Researcher: A methionine on a loop of the target, nitrate reductase from Cyanobacteriota, lies against this nanobody's CDR2.

The target sequence is: MDFFSRTNLKADSAKVKQIKTWLTETLSLDETVTISLNQLTCHEPGCPPIETAIVIMEEAPKQYKIHKSIAEIERTDIEQLIEQ

The starting nanobody, numbered sequentially rather than by an antibody scheme, is: QVQLQESGGGLVQPGSSLRLSCAASGFTFDDYAMHWVRQAPGKGPEWVSIILPDGSLTNYATSVKGRFSISRDNPSKTLYLQMNSLRPEDSAVYYCARADAYDPGTRVYRNTLDYRGQGTQVTVSS

Structure prediction before any mutation:
């Protein structure tokens, strides 16, 4: 739960489900896999202001970065992960 | 009033080890996955490691895998990071962070890692 907001959890839940679906399809993952989406905000000059670290928590662990907030991630961002 | 307090940093030589601690209060520590994040001056934050609430699963950034070990002691509400074989590029302020939300239906942790303590400085130099 966001600390300073009664955040629209329904909208957040829908995006998270979309991202999970896109990841499992693109990376051929079992639907039972645990995934961590970690949004990192940089408040210092000269760094990217926001990125999402995606961590796949099964077997041989894998990690990916997308230079967007979780809310801004789209299918094409996920599909491009195979090139990393 | 979630509170996280990191400690254990210091100035060490390359090849040294350090153990960081994070004391947690103001929430049910056992219910949350925990993370370490680090930030060097002039660089963006770098995710370092995650541990699940019961300690059953961990994961690491590629840059630290094999050298760092995350652990937790739920009775004492404390998170740890054992850092071995330290290198100059490990120099940073290290922060612990609490996971925000977990959806058991999708098995996804969604985290906005803005919940950090004040950090503990690790400096590795010859």
């Amino acid at each position: 739960m966001d600390f300073f907001s009664r955040t629209n959890l329904k909208a957040d839940s829908a995006k998270v489900k979309q991202i999970k679906t896109w990841l499992t399809e693109t990376l051929s993952l079992d639907e039972t896999v645990t995934i961590s989406l970690n949004q990192l905000t940089c408040h210092e000059p000269g760094c990217p202001p926001i990125e999402t670290a995606i961590v796949i928590m099964e077997e041989a662990p894998k990690q990916y970065k997308i230079h967007k907030s979780i809310a801004e991630i789209e299918r094409t961002d996920i599909e491009q992960l195979i090139e990393q | 009033q979630v509170q996280l307090q990191e400690s254990g940093g210091g100035l060490v030589q390359p090849g040294s080890s350090l153990r960081l601690s994070c004391a947690a209060s103001g929430f049910t520590f056992d219910d949350y996955a925990m993370h370490w994040v680090r930030q060097a001056p002039g660089k963006g934050p770098e995710w370092v490691s995650i541990i699940l609430p019961d300690g059953s699963l961990t994961n690491y950034a590629t840059s630290v895998k094999g050298r760092f070990s995350i652990s937790r002691d739920n009775p004492s509400k404390t998170l740890y990071l054992q850092m071995n074989s330290l290198r100059p590029e490990d120099s940073a302020v290290y922060y612990c962070a609490r996971a925000d939300a977990y959806d058991p239906g999708t098995r996804v942790y969604r985290n906005t890692l803005d919940y950090r303590g004040q950090g503990t400085q690790v400096t590795v130099s010859s």

Modeller: Every binding verdict here is computed from predicted structures, with nothing measured.

Researcher: Rate Asn59Ile + Arg107Leu + Tyr115Val: helps, hurts, or neutral? Binder Asn59 and Arg107 hydrogen-bond to the target backbone at Ile56 and Thr32 respectively; Tyr115 has no steady partner.

Modeller: It hurts predicted binding badly. No reliable pose emerges, so lost side-chain hydrogen bonds are only a possible cause.

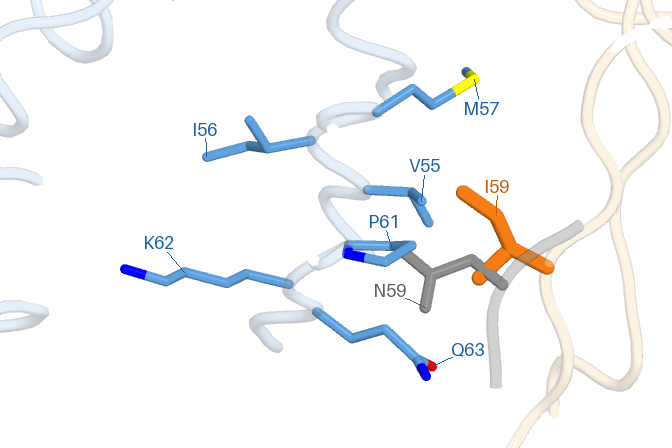
Asn59Ile near target Val55 and Ile56, with the old side chain gray, the new orange and target residues blue. In every panel, a dashed line is a polar contact in that particular model; the text goes by what most predictions agree on, which may be fewer bonds.

Researcher: In CDR3, Val108 nestles among target Val16, Lys20, Ile35 and Leu37, while Asn111 bonds to target Ser36 and Asn38. Is Val108Ala + Asn111Asp predicted to bind more strongly?

Modeller: No, it appears comparable, and the parent stays. Both positions lose contacts, perhaps offset by a new salt bridge from binder Asp100 to target Lys10.

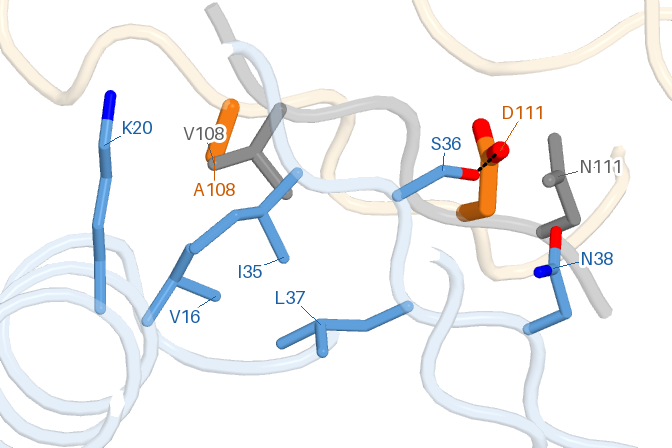
Val108Ala and Asn111Asp near target Val16 and Asn38.

Researcher: Does Ile50Ser + Leu57Tyr + Asn111Gln lose affinity? Besides Asn111, it replaces CDR2 residues resting on target Met57.

Modeller: Yes, a large loss is predicted, with no dependable pose. Disturbing the methionine's hydrophobic cover may contribute.

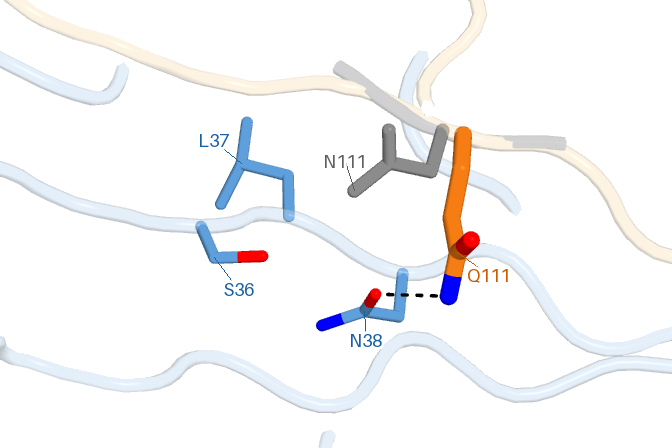
Asn111Gln near target Ser36 and Asn38.

Researcher: Is Leu52Phe + Asp100Gly worth synthesizing for tighter binding? Binder Leu52 also touches target Met57; Asp100 has no lasting contact.

Modeller: No, it is expected to bind worse, although phenylalanine keeps target Met57 and adds Thr34. Glycine may loosen CDR3.

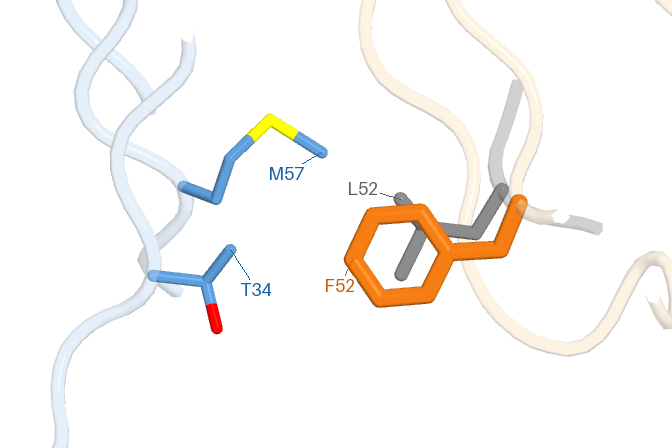
Leu52Phe near target Thr34 and Met57.

Researcher: How does Leu57Lys + Arg110Val rate? Binder Leu57 meets target Met57, and Arg110 meets the target's helical Val16 and Ile70.

Modeller: It helps in the prediction and becomes the parent. Lysine still lies against Met57 and adds a bond to its backbone, while valine keeps Val16. Either that bond or removing charge from a hydrophobic patch could explain it.

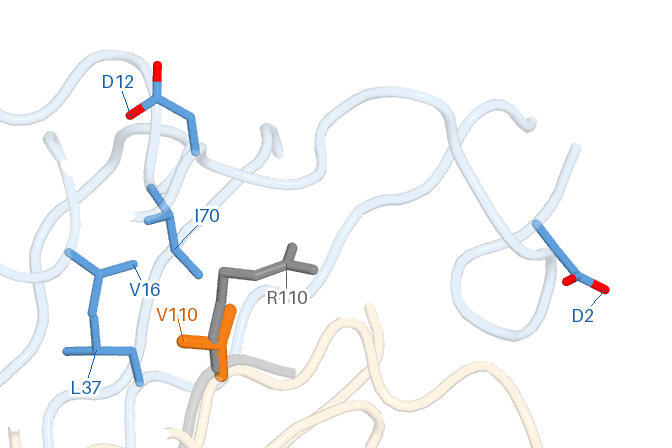
Arg110Val near target Val16 and Ile70.

Researcher: Is Arg107Gly + Leu113Ile predicted to bind more strongly? The arginine holds target Thr32; the leucine touches target Asn38 and Leu40.

Modeller: No, it appears far weaker. The Thr32 and Asn38 contacts disappear, and isoleucine's earlier branching may fit poorly against the target strand.

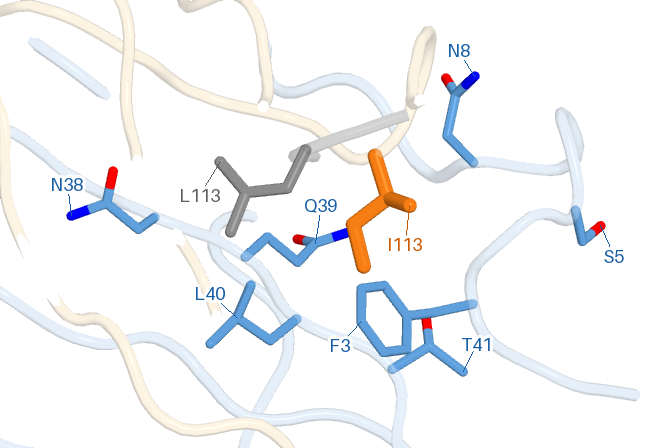
Leu113Ile near target Asn38 and Leu40.

Researcher: Does Val110Asn + Asp114Ile lose affinity? Binder Val110 touches target Val16, and Asp114 has no regular partner.

Modeller: Yes, predicted affinity falls sharply. Asparagine bonds to target Ala11's backbone but may be too polar beside Val16; isoleucine only grazes target Arg6.

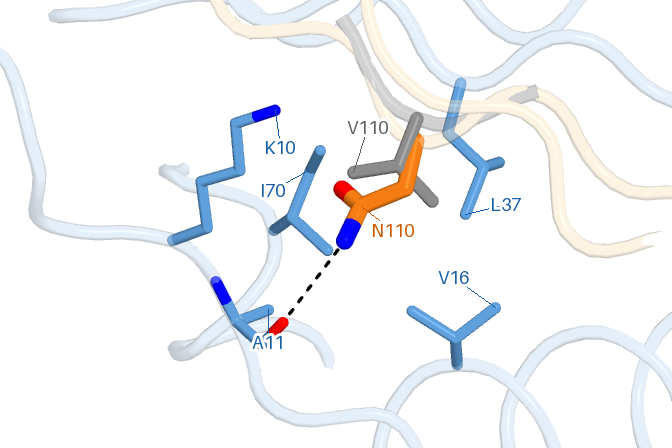
Val110Asn near target Ala11 and Val16.

Researcher: Is Thr58Leu + Val108Ile worth making? Binder Thr58 skims target Met57 and Pro61, while Val108 sits between the target's helix and strand.

Modeller: No, modelled binding is worse. Leucine adds nothing and isoleucine loses target Ile35, suggesting that extra bulk seats poorly there.

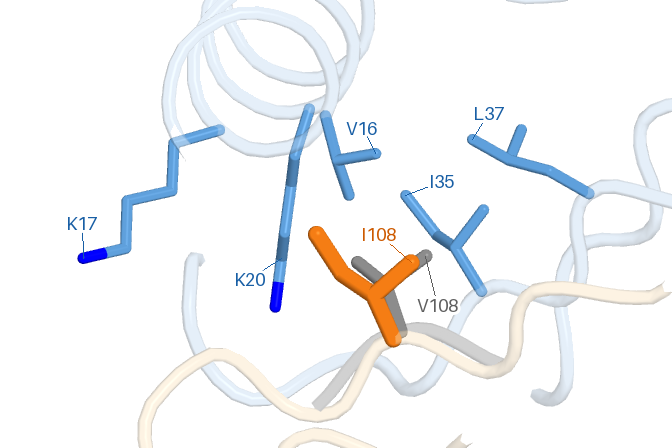
Val108Ile near target Val16 and Ile35.

Researcher: Rate Thr106Asp + Arg107Gly + Val110Ile. The parent residues lean on target Lys17, Thr32 and Val16 respectively.

Modeller: It hurts predicted binding. Aspartate forms a salt bridge with target Lys20 and isoleucine reaches target Leu37, but the binder's backbone bonds to Lys20 and Ile35 vanish, which may matter more.

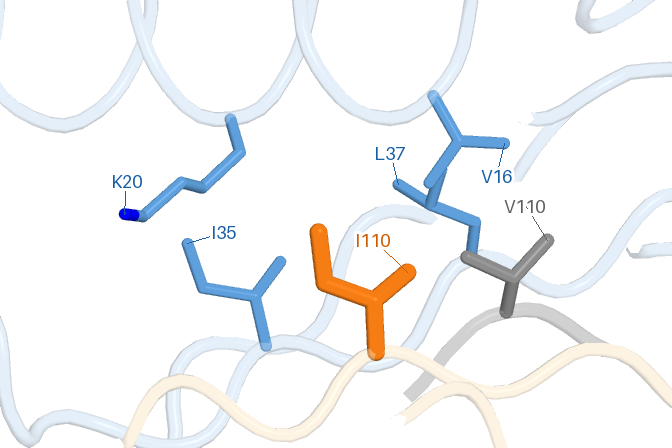
Val110Ile near target Val16 and Leu37, with the old binder overlaid on the new pose.

Researcher: Is Arg107Tyr + Tyr109Leu + Thr112Ser predicted to bind more tightly? Binder Arg107 holds target Thr32, Tyr109 covers target Thr34 and Ser36, and Thr112 brushes target Gln39.

Modeller: No, it looks much weaker. Strand pairing survives, but hydrogen bonds to Thr32 and Ser36 go. Leucine may be a poor substitute for the flat ring.

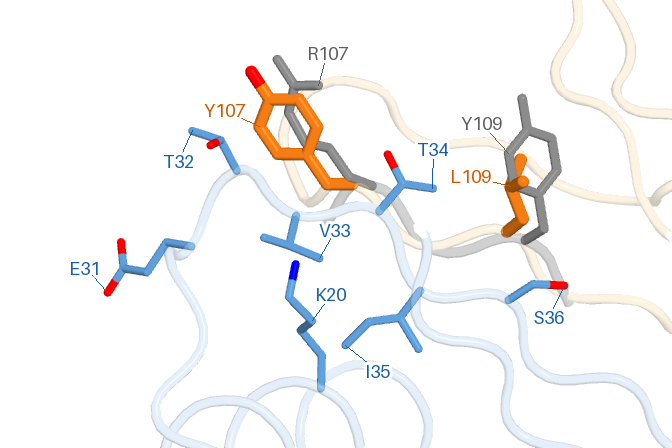
Arg107Tyr and Tyr109Leu near target Thr32, Thr34 and Ser36.

Researcher: Does Asn59Lys + Val108Leu cost affinity? The asparagine lies on target Val55, Met57 and Pro61; the valine occupies its helix-strand pocket.

Modeller: Yes, a loss is predicted. Lysine bonds to target Glu58's backbone but leaves Pro61, and leucine loses target Leu37. Either may fit less well.

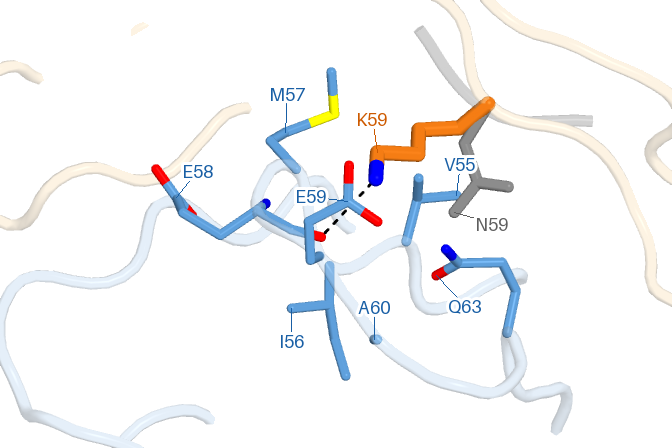
Asn59Lys near target Val55, Met57 and Glu58.

Researcher: Does Arg107Trp + Val108Trp + Tyr115Asp merit synthesis? It changes target Thr32's partner, the pocket valine and an unengaged tyrosine.

Modeller: No, computed binding is far worse. The pose shifts, with binder Trp107 taking over target Val16 and Lys20, probably because Trp108 cannot fit the pocket.

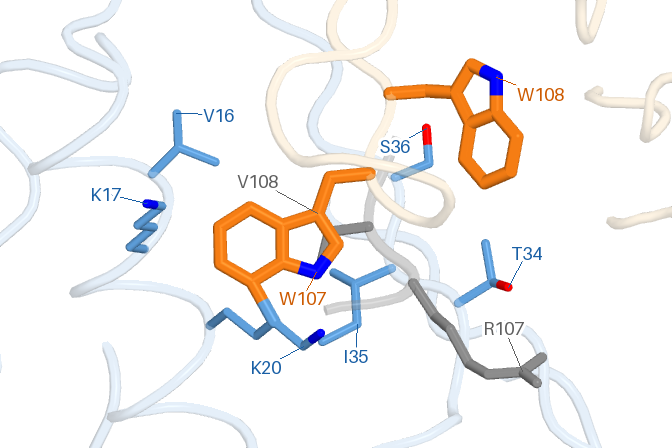
Arg107Trp and Val108Trp near target Val16 and Lys20, with the old binder overlaid on the new pose.

Researcher: Rate Arg107Gly + Thr112Arg + Asp114Asn. The arginine holds target Thr32, the threonine grazes target Gln39, and the aspartate lacks a steady partner.

Modeller: It helps predicted binding and becomes the parent. Glycine keeps the backbone bond to target Ile35, while binder Arg112 forms a salt bridge with target Asp12 and rests on Gln39. Asparagine makes no stable contact. This variant alone cannot assign the credit.

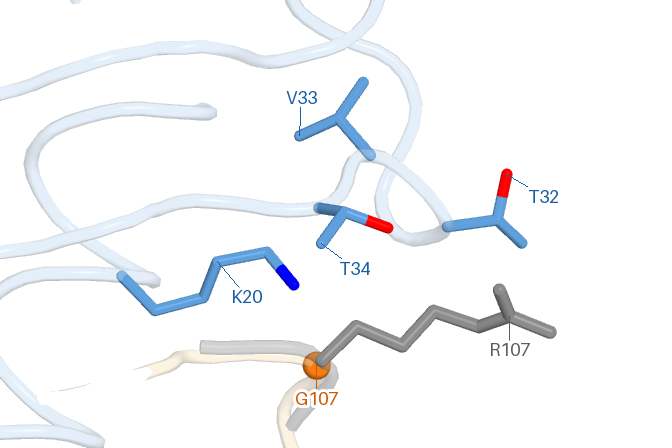
Arg107Gly near target Thr32 and Thr34.

Researcher: Is Gly107Trp + Val110Ile predicted to bind more strongly? The glycine pairs with target Ile35; the valine now only skims target Val16, Leu37 and Ile70.

Modeller: No, it appears comparable and is not kept. Tryptophan reaches target Glu31 and Thr32, and isoleucine meets Val16, apparently to little benefit.

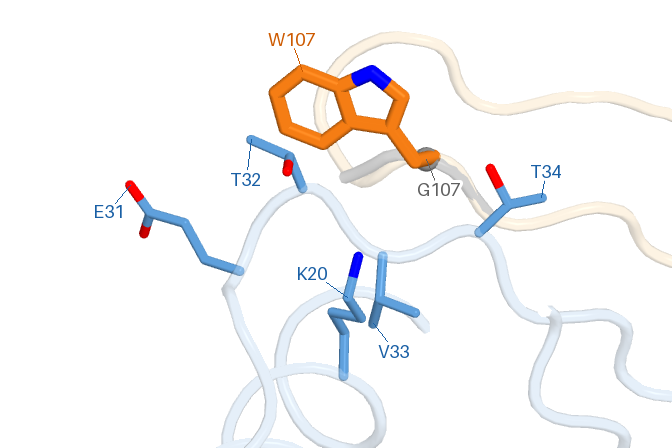
Gly107Trp near target Glu31 and Thr32.

Researcher: Does Pro104Arg + Val108Pro + Tyr109Phe lose affinity? Binder Pro104 is unengaged, Val108 fills the pocket, and Tyr109 pairs with target Ile35 and Leu37.

Modeller: Yes, heavily in the prediction. The pose moves, and phenylalanine pairs with target Val33 and Ile35 instead. Proline, rigid and lacking a backbone NH, probably upsets the strand's alignment.

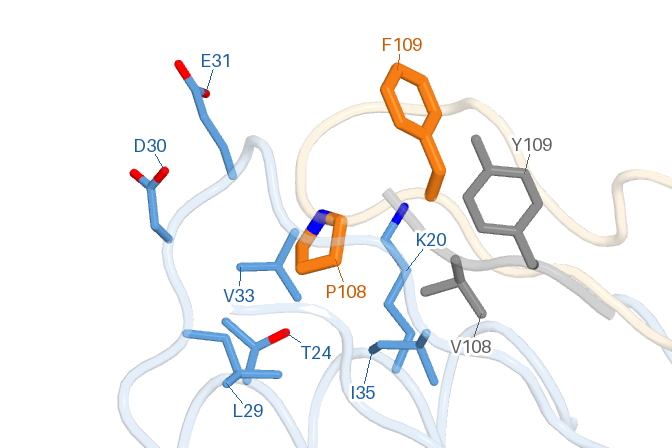
Val108Pro and Tyr109Phe near target Val33 and Ile35, with the old binder overlaid on the new pose.

Researcher: Is Asn59His + Thr106Trp + Tyr109Gln worth synthesizing? The asparagine bonds to target Ile56, the threonine touches target Lys17, and the tyrosine covers target Thr34 and Ser36.

Modeller: No, weaker binding is expected. Tryptophan adds target Ser13, but losing the Ile56 bond and Thr34 contact may outweigh that.

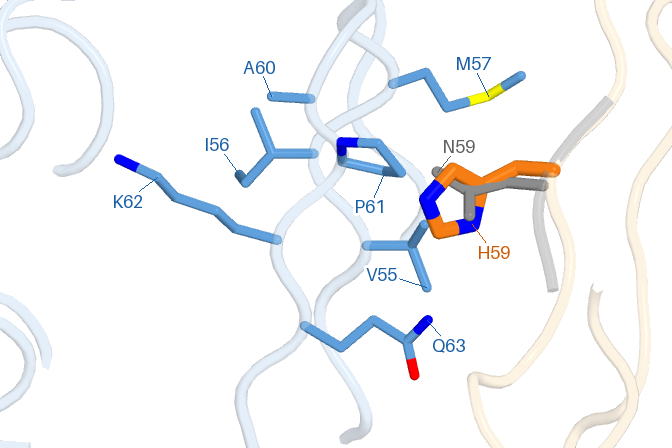
Asn59His near target Ile56 and Pro61.

Researcher: Rate Gly107Arg + Arg112Thr. The glycine pairs with target Ile35, and the arginine bridges to target Asp12.

Modeller: Neutral in the prediction, so the parent stays. The bond to target Thr32 returns and the salt bridge goes. Only Asp114Asn separates this variant from the previous parent, which points to it as a source of that gain, though contacts do not explain why.

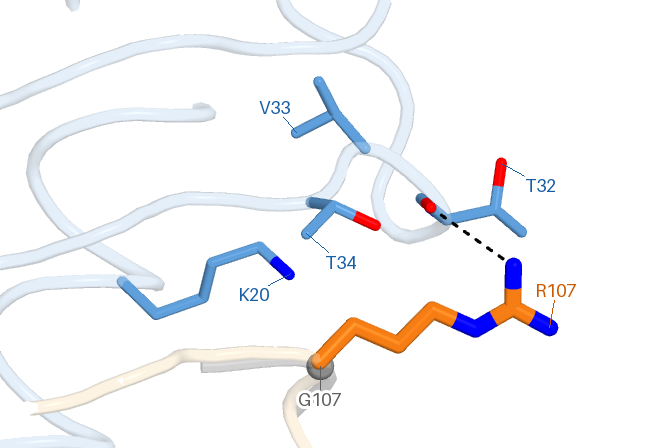
Gly107Arg near target Thr32 and Thr34.

Researcher: Is Thr58Ile + Ala101Glu + Asn111Ala predicted to bind more strongly? Binder Thr58 brushes target Met57, Ala101 is unengaged, and Asn111 lies against target Asn38.

Modeller: No, it appears far weaker. Binder Ala111 keeps its backbone bonds but loses Asn38, while glutamate brings charge near target Leu9. Either could be costly.

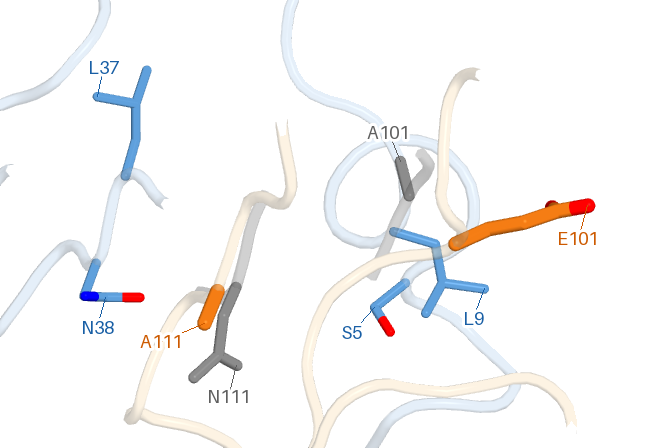
Ala101Glu and Asn111Ala near target Leu9 and Asn38.

Researcher: Which design ranks best overall?

Modeller: The one carrying Leu57Lys + Arg107Gly + Arg110Val + Thr112Arg + Asp114Asn. It is predicted to bind far better than the start, with a confidently modelled interface.

Its sequence is: QVQLQESGGGLVQPGSSLRLSCAASGFTFDDYAMHWVRQAPGKGPEWVSIILPDGSKTNYATSVKGRFSISRDNPSKTLYLQMNSLRPEDSAVYYCARADAYDPGTGVYVNRLNYRGQGTQVTVSS

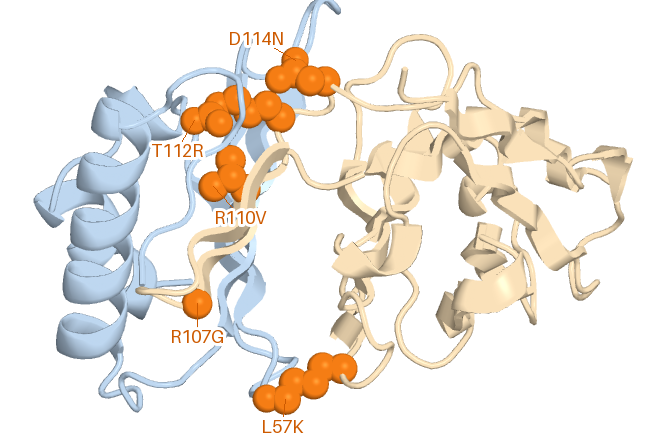
The final complex, with the target pale blue, the binder pale orange and side chains differing from the start as orange spheres.

Researcher: What does this target want from a binder?

Modeller: The predictions favor a CDR3 whose backbone at 107, 109 and 111 pairs with target Ile35, Leu37 and Gln39. Along that loop they prefer valine at 108, tyrosine at 109, a modest hydrophobic residue at 110, asparagine at 111, leucine at 113 against target Leu40, and asparagine over aspartate at 114. Position 107 can accept very different side chains. In CDR2, they favor Ile50, Leu52 and Lys57 around target Met57, with Asn59 bonding to the neighbouring target backbone.

They disfavor variants with bulk or proline at binder 108, a polar residue at 110, or a replacement for Tyr109. These mutations all come in combinations, so each individual preference remains an inference.